Scientist: The target is Stathmin-1-A, and the binder is a nanobody. Both chains are numbered sequentially from their first residue.
Target sequence: MEIIYPPLVEQGIKYYSETENEPVDKGEFYRAMVDKKLITETGLPTEHAIEQGFVKDYYEKQNLSFEEFLDIYPIFQKYDADLFKFIDGFWEIPVDLKIELMEMLETDQLDYDDEQQINIYLEDR
Starting nanobody sequence: QVKLEESGGGLVQAGRSLRLSCAASEHLSNFLIVGWFRQAPGKERESVAVINNVLDRTSYADSVKGRFTISRDNAKKTLYLQMNSLKPEDTAVYYCAAPRLLDSLGFSWGQGTQVTVSS

A model of the two together, with the target as the first chain:
Amino acid sequence: MEIIYPPLVEQGIKYYSETENEPVDKGEFYRAMVDKKLITETGLPTEHAIEQGFVKDYYEKQNLSFEEFLDIYPIFQKYDADLFKFIDGFWEIPVDLKIELMEMLETDQLDYDDEQQINIYLEDR
Amino acid sequence: QVKLEESGGGLVQAGRSLRLSCAASEHLSNFLIVGWFRQAPGKERESVAVINNVLDRTSYADSVKGRFTISRDNAKKTLYLQMNSLKPEDTAVYYCAAPRLLDSLGFSWGQGTQVTVSS
């Protein structure tokens, strides 16, 4: 049975499997990421990891241009720009699109990078 | 986006040594991996030497073990590849690269530096 680790661990393993000349044990890698404070026990990026640059700082900030917003969430380039509304300094999507994205997450229709972008965007929405 | 610039390539006779440098715009310890890769004419790009910053391990392709040494100077933001006992088979364009998590652009690559080993 294959153990599925948090998304950031799986992404890191993917990069290492593509560039390392030796295999990397997933459990060892997960534990090392937690021990170095790159992720929490539940696999979320820590503030330390973002400050050090291990995880790209794509966090939304107030008053991003639409182009800057799309740089954070490239998956949204697929959708009509008119769907996005600038509300209180943030780019928001309609409820119908939110529901569609949640369904895509539930049915495993997204590649890893797209899944990560949507999870991050929806976290507090 | 991190900027990476390779240097130190050239034409060198077999059996001689060469040291490659990669200047980065950011500290090299801030990446999951920093490494050297190469692409020979008509072949796919391959990993040569990699520092794994999470596991604190260094790995080498079998073809270069014992001859090549990867190292870094974090203060100078520079990655090095010391290449000893060069062989004609080492002829390639050499690239440095460093990925980050959640980087939608994937790996950041330099422009490459040509190493040509004669005889």

Colleague: Every structure and every binding effect we discuss here is computed; none has been measured.

Scientist: The first step is S29G/L55F/D56N/L102F. In CDR1, S29 only grazes the target's F54. In CDR2, L55 packs against V24, E28 and F29, and D56 forms a salt bridge with K36. In CDR3, L102 packs against L8, V55 and Q116, and its backbone hydrogen-bonds Q11. What happens?

Colleague: The edited design ranks lower, so the parent sequence stays as it is. The model finds no binding position it can trust, which leaves no new contacts to read. With four edits together, the loss can't be pinned on any one of them.

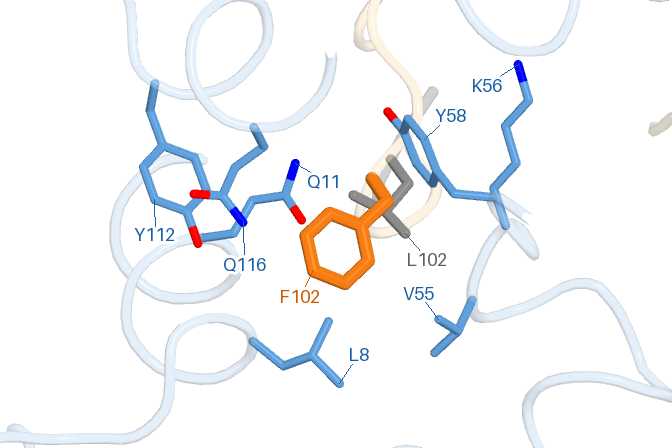
Close-up of L102F, with the old side chain in gray, the new one in orange and target residues, including L8, Q11, V55 and Q116, in blue. Here and below, any dashes link polar atoms that lie close in one sampled model; only those that persist from model to model count as bonds in the text.

Scientist: Next is L105S, in CDR3. L105 has no steady contact with the target.

Colleague: By the score it is level with the parent sequence, which is kept. S105 has no steady contact either, so trading a greasy side chain for a small polar one probably changes little at the interface.

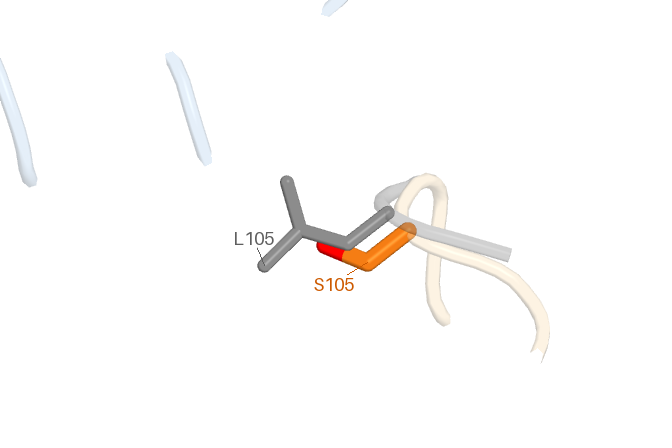
Close-up of L105S, with no target residue close enough to be drawn.

Scientist: Now L55M/D56G/S104T/F107L. L55 and D56 have the contacts we covered. In CDR3, S104 packs against the target's P74, and F107 against Y15 and T19.

Colleague: This one is inferior by the score, and the parent sequence stands. Again the model doesn't settle on a reliable pose, so the contacts can't say which edit does the harm.

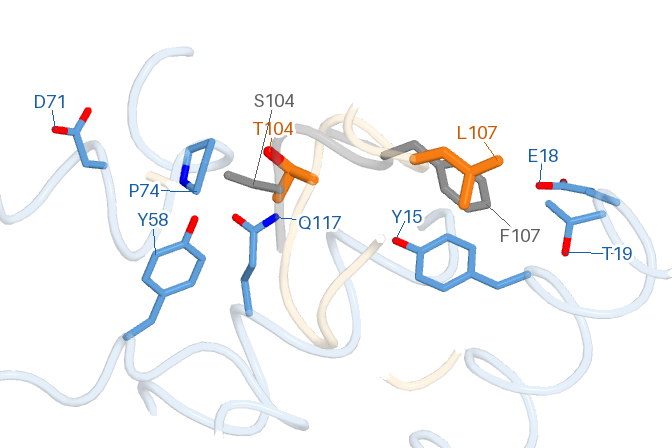
Close-up of S104T and F107L, the variant laid onto the earlier design's pose, near the target's Y15, T19 and P74.

Scientist: The next step is S29F/I33A/N52S/P99D. I33, in CDR1, packs against the target's Y16. N52, in CDR2, hydrogen-bonds Y16 and E20 and packs against Y16. P99, in CDR3, packs against Y15, and S29 just grazes F54.

Colleague: Predicted affinity falls, and none of the four is carried forward. F29 still only grazes F54, A33 now merely brushes Y16, S52 loses the bond to E20, and D99 still packs against Y15. Nearby, N30 lets go of the target's Q52. One possible reason is that D99 brings negative charge into the neighborhood of the target's E18, but the edits aren't separated.

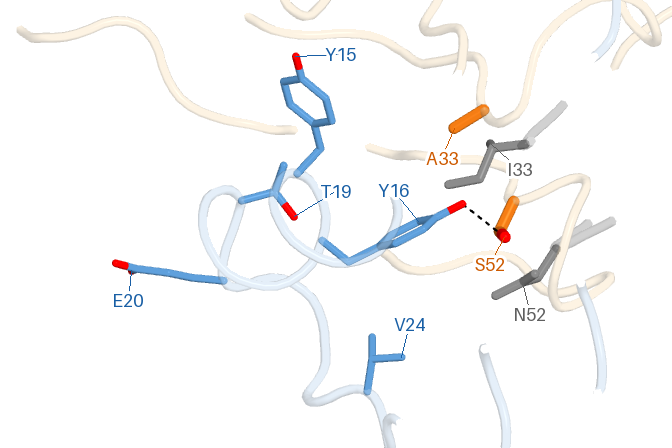
Close-up of N52S and I33A, with the target's Y15, Y16, T19, E20 and V24.

Scientist: Then N30G/L32F, both in CDR1. The side chain of N30 hydrogen-bonds the backbone of the target's Q52 and packs against that residue, while its backbone pairs with the backbone of F54. L32 packs against F54, and its backbone hydrogen-bonds Y16.

Colleague: The pair ranks level with the parent sequence, which doesn't change. G30 makes only light contact with Q52, G53 and F54. F32 packs against Y15 and F54 but gives up the bond to Y16. The new aromatic packing may offset the lost hydrogen bonds.

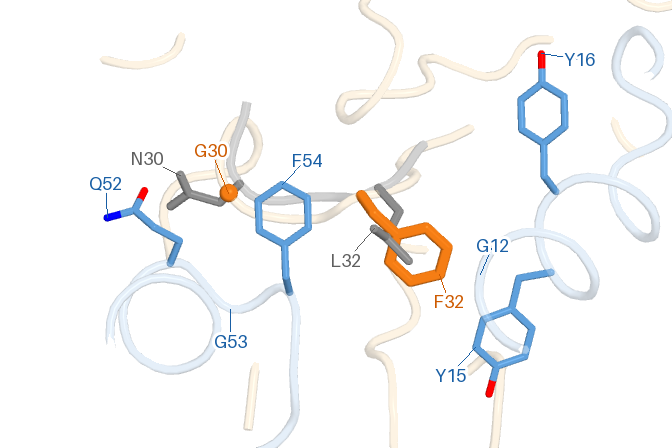
Close-up of L32F and N30G, with the target's Y15, Y16, Q52 and F54 among the residues drawn.

Scientist: What about N52S by itself? N52 bonds to the target's Y16 and E20.

Colleague: There is no real change in the predicted ranking, and the parent sequence keeps N52. S52 holds the hydrogen bond and packing to Y16 but loses E20. Elsewhere, R57 gains a bond to the backbone of P23, which may make up for it.

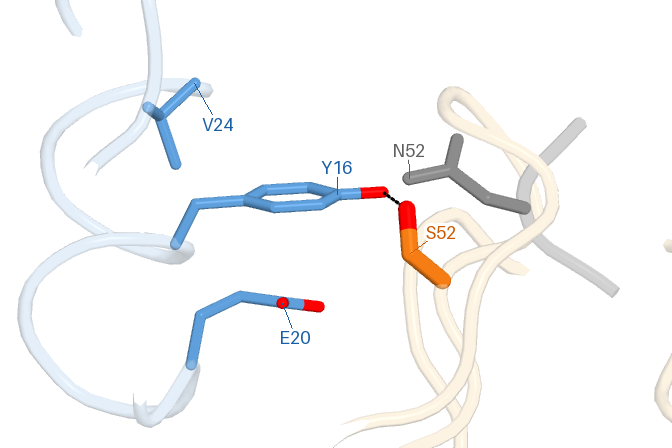
Close-up of N52S, with the target's Y16, E20 and V24.

Scientist: S104M is next. S104 packs against the target's P74.

Colleague: M104 reaches further, touching Y58, P74 and Q117, yet the score puts it on a par with the parent sequence, and S104 stays. The contacts alone don't explain why the extra packing brings no gain.

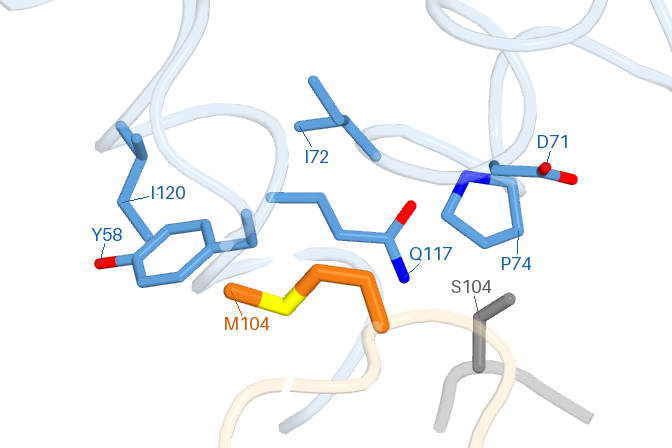
Close-up of S104M, with the target's Y58, P74 and Q117 among the residues drawn.

Scientist: Now F31L/L32F/P99R/L102N. F31, in CDR1, brushes the target's F54. L32 packs against F54, P99 against Y15, and L102 against L8, V55 and Q116.

Colleague: This combination is predicted to strengthen binding, and all four edits join the parent sequence. L31 still only brushes F54. F32 packs against G12, Y15, F29 and F54. R99 keeps its packing on Y15 and adds a salt bridge with E18. The side chain of N102 hydrogen-bonds the backbone of K56. The new charge pairing with E18 is a plausible contributor, but this step can't credit any single edit.

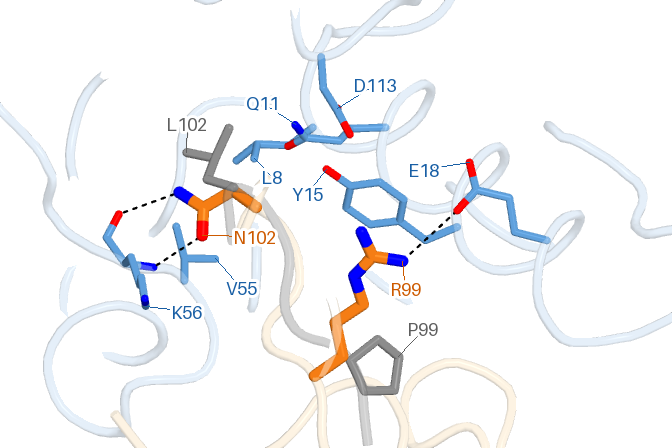
Close-up of L102N and P99R, with the target's Y15, E18, V55 and K56 among the residues drawn.

Scientist: On that parent sequence, D56T. D56 still forms its salt bridge with the target's K36.

Colleague: The ranking barely moves, so D56 is retained. T56 only skims K36, and the salt bridge is gone. Meanwhile R99 gains a hydrogen bond to Y15, though I101's counterpart here, L101, loses its packing on M33 and F54. The salt bridge may be worth little overall.

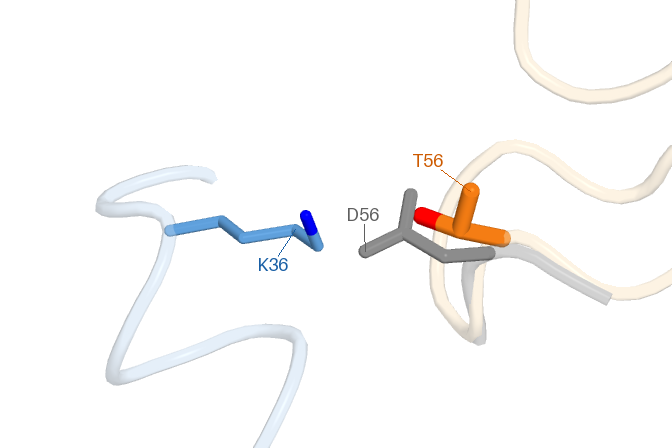
Close-up of D56T, with the target's K36.

Scientist: Next, S29G/N30R/L101F/D103Y. S29 grazes the target's F54. N30 hydrogen-bonds Q52 and packs against it. L101, in CDR3, packs against L8, M33, F54 and V55, and its backbone pairs with that of F54. D103 packs against K56.

Colleague: It ranks far lower, and the parent sequence is unchanged. G29 loses its light contact, and R30 keeps those of N30. F101 keeps L101's contacts and adds G12 and F29. Y103 swaps K56 for Q11 and I120, and its backbone bonds to Y15. R99, however, loses its salt bridge with E18, which may be part of the cost; the four edits aren't separated.

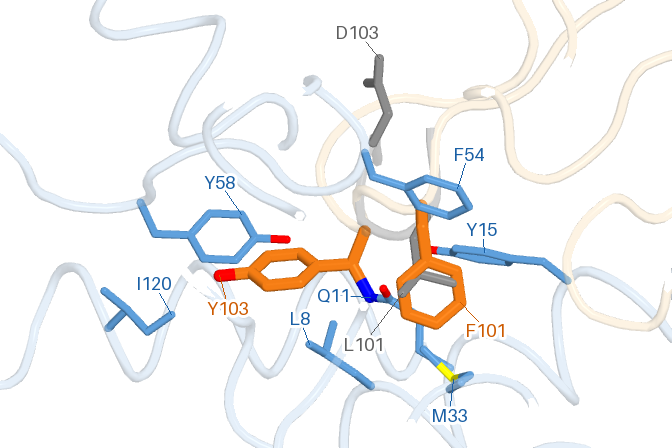
Close-up of L101F and D103Y, with the target's L8, Q11, M33, F54 and I120 among the residues drawn.

Scientist: And L101I alone, starting from those same L101 contacts?

Colleague: I101 is superior by the score and enters the parent sequence. It keeps L101's packing and backbone pairing and also reaches the target's G12 and F29. Since the two side chains are equal in size, the likely difference is shape: isoleucine's branching seems to suit this greasy pocket.

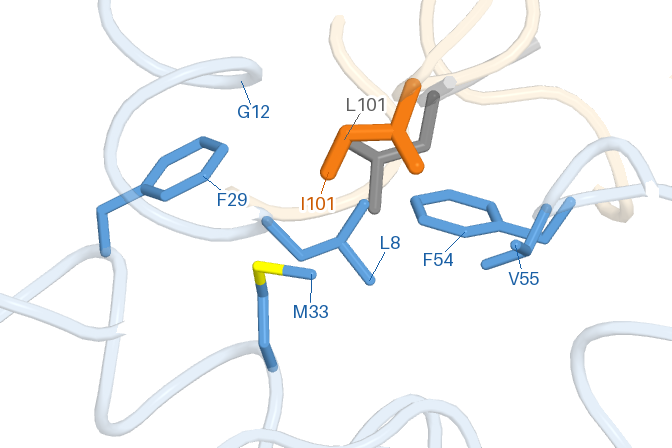
Close-up of L101I, with the target's L8, G12, F29, M33, F54 and V55.

Scientist: L55K/L105F follows. L55 packs against the target's V24, E28 and F29, and in the current pose L105 packs against P74.

Colleague: Binding is predicted to weaken by a large margin, and both leucines stay. The model gives no dependable pose. A charged lysine is probably a poor substitute for leucine beside V24 and F29, but L105F came with it, so the blame is uncertain.

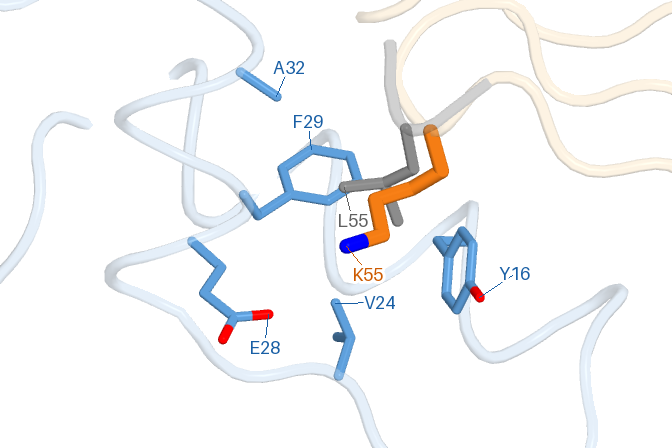
Close-up of L55K, with the target's V24, E28 and F29 among the residues drawn.

Scientist: Now I101V. I101 packs against the target's L8, G12, F29, M33, F54 and V55.

Colleague: Predicted affinity falls, so I101 stays. V101 keeps the backbone pairing with F54 but packs only against M33 and V55. Valine is one carbon shorter, and probably leaves part of the pocket unfilled.

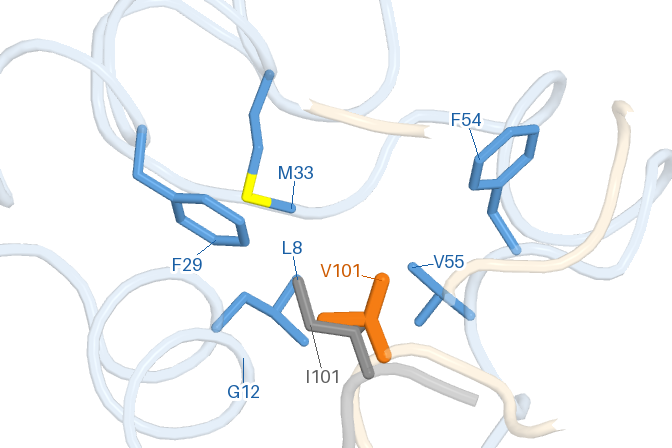
Close-up of I101V, with the target's L8, G12, F29, M33, F54 and V55.

Scientist: Back in CDR1, N30G/I33E. N30 bonds to the target's Q52 and packs against it, with its backbone paired to F54. I33 packs against Y16.

Colleague: The double edit ranks higher, and G30 and E33 are carried forward. G30 keeps only the backbone pairing. E33 lightly touches Y15, Y16 and T19. Around them, R57 gains a hydrogen bond to Y16, and R99 one to the backbone of Y15. Those gains may help, but the edits' own contacts don't explain the improvement.

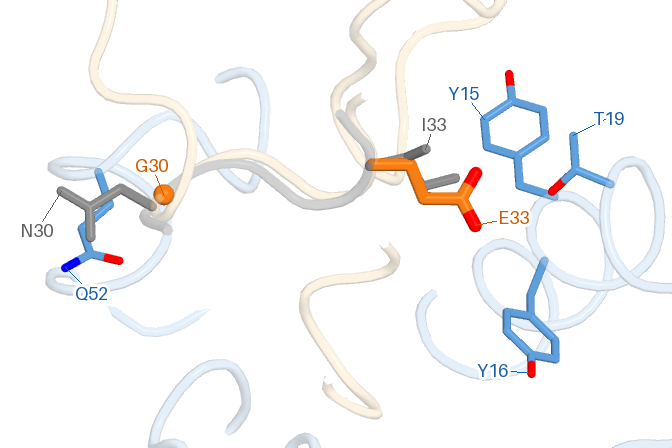
Close-up of N30G and I33E, with the target's Y15, Y16, T19 and Q52.

Scientist: The next step is V50I/R99Y/I101M/F107W. V50, in CDR2, packs against the target's T19, and F107 touches T19 lightly. R99 packs against Y15, bonds to its backbone and pairs with E18. I101 packs against L8, G12, M33, F54 and V55.

Colleague: This set is inferior by the score, and the parent sequence holds. I50 and W107 both pack against T19. M101 loses G12 and M33 but gains Q11. Y99 packs against Y15 and bonds to Q11, but can't replace the salt bridge with E18. That loss is a likely factor, though not an isolated one.

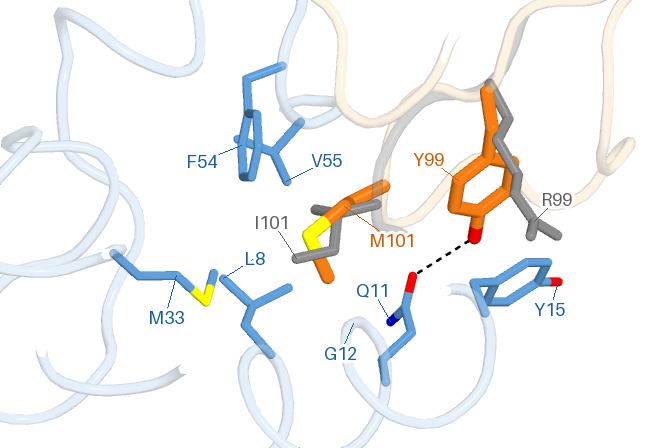
Close-up of I101M and R99Y, with the target's Q11, G12, Y15, M33 and F54 among the residues drawn.

Scientist: Then R99L, on its own.

Colleague: It is predicted to weaken binding, and R99 is kept. L99 still packs against the target's Y15, but the salt bridge with E18 and the hydrogen bond to Y15's backbone disappear. New hydrogen bonds elsewhere, such as E33 to T19, don't rescue it. Arginine's charge and polarity probably matter here.

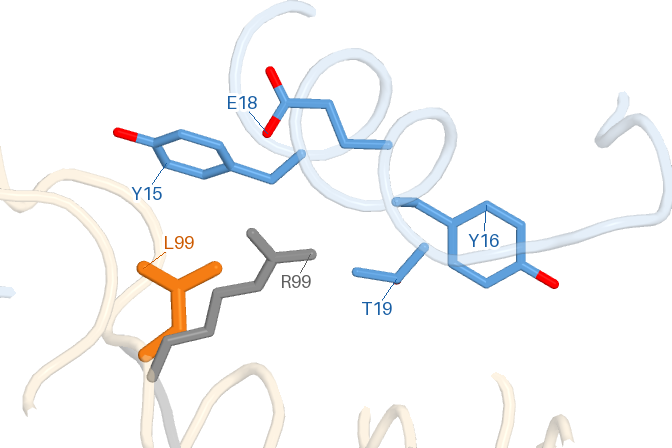
Close-up of R99L, with the target's Y15, Y16, E18 and T19.

Scientist: In CDR2, N53E/V54Q. N53 brushes the target's K36, and V54 packs against F29, A32, M33 and F54.

Colleague: The pair ranks far lower, and neither edit is adopted. The backbone of E53 gains a hydrogen bond to K36. Q54 packs against M33, K36 and L38, losing F29, A32 and F54. Polar glutamine is probably a poor match for that greasy surface, although N53E isn't ruled out as a cause.

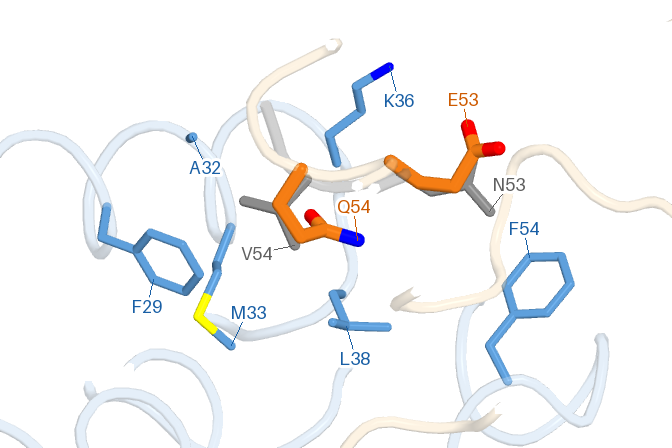
Close-up of V54Q and N53E, with the target's F29, A32, M33, K36, L38 and F54.

Scientist: N102Y, then. N102 packs against the target's V55 and K56, and its side chain bonds to the backbone of K56.

Colleague: Y102 comes out inferior by the score, so N102 remains. It packs against L8 and V55, and its backbone hydrogen-bonds Q11, but the side-chain bond to K56 is lost, as is R57's bond to Y16. Losing those polar contacts may outweigh the bulkier ring's packing.

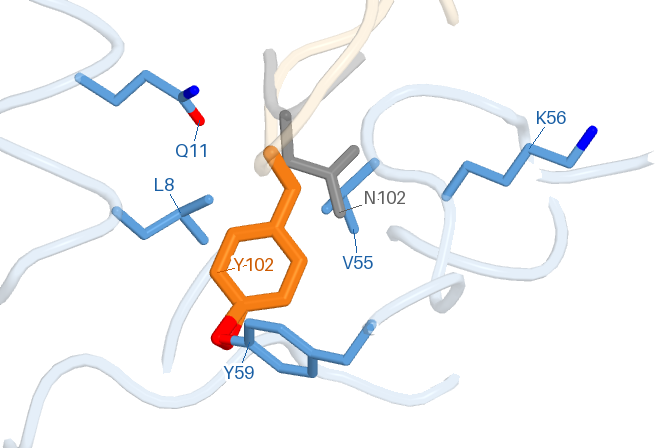
Close-up of N102Y, the old binder laid onto the new pose, with the target's L8, Q11, V55 and K56 among the residues drawn.

Scientist: Which sequence is the overall best?

Colleague: The parent sequence as it now stands, with N30G/F31L/L32F/I33E/P99R/L101I/L102N relative to the start. It ranks far higher than the starting design, and its modelled interface is confident.
Best design: QVKLEESGGGLVQAGRSLRLSCAASEHLSGLFEVGWFRQAPGKERESVAVINNVLDRTSYADSVKGRFTISRDNAKKTLYLQMNSLKPEDTAVYYCAARRINDSLGFSWGQGTQVTVSS

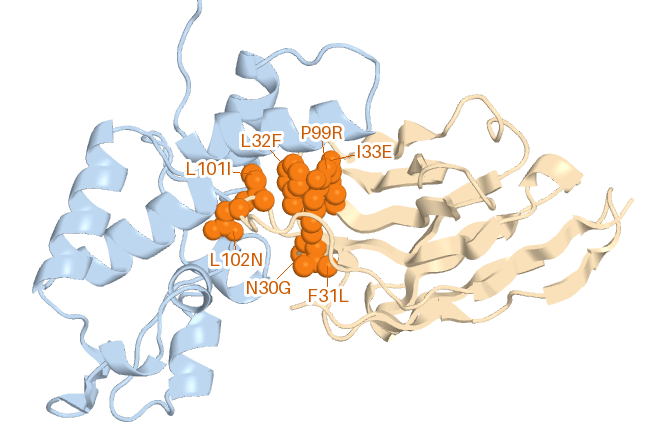
The whole final complex, with the target in pale blue, the binder in pale orange and the side chains that differ from the start as orange spheres.

Scientist: What does this target want from a binder?

Colleague: The predictions favor a greasy core with polar contacts around it. Position 101 sits in the pocket formed by the target's L8, G12, M33, F54 and V55. Isoleucine beats leucine and valine there in single edits; phenylalanine and methionine appear only in losing groups. Position 54 seems to want a small greasy side chain such as valine, and leucine at 55 is the safest choice, though every alternative at either position was tested alongside other edits.

Scientist: And the polar positions?

Colleague: Arginine at 99 is the clearest: it pairs with the target's E18, and losing it alone lowers the ranking. Asparagine at 102 is favored over tyrosine, while its advantage over leucine rests on a combined step. The same doubt covers phenylalanine at 32, and glycine at 30 with glutamate at 33.

Scientist: Where is there freedom, and what should be avoided?

Colleague: N52S, D56T, S104M and L105S each leave the ranking about level in the parent sequence where they were tried, so those positions look tolerant. The predictions advise against shortening the side chain at 101 or removing the positive charge at 99. They also suggest, less firmly, keeping polar or charged groups away from 54 and 55.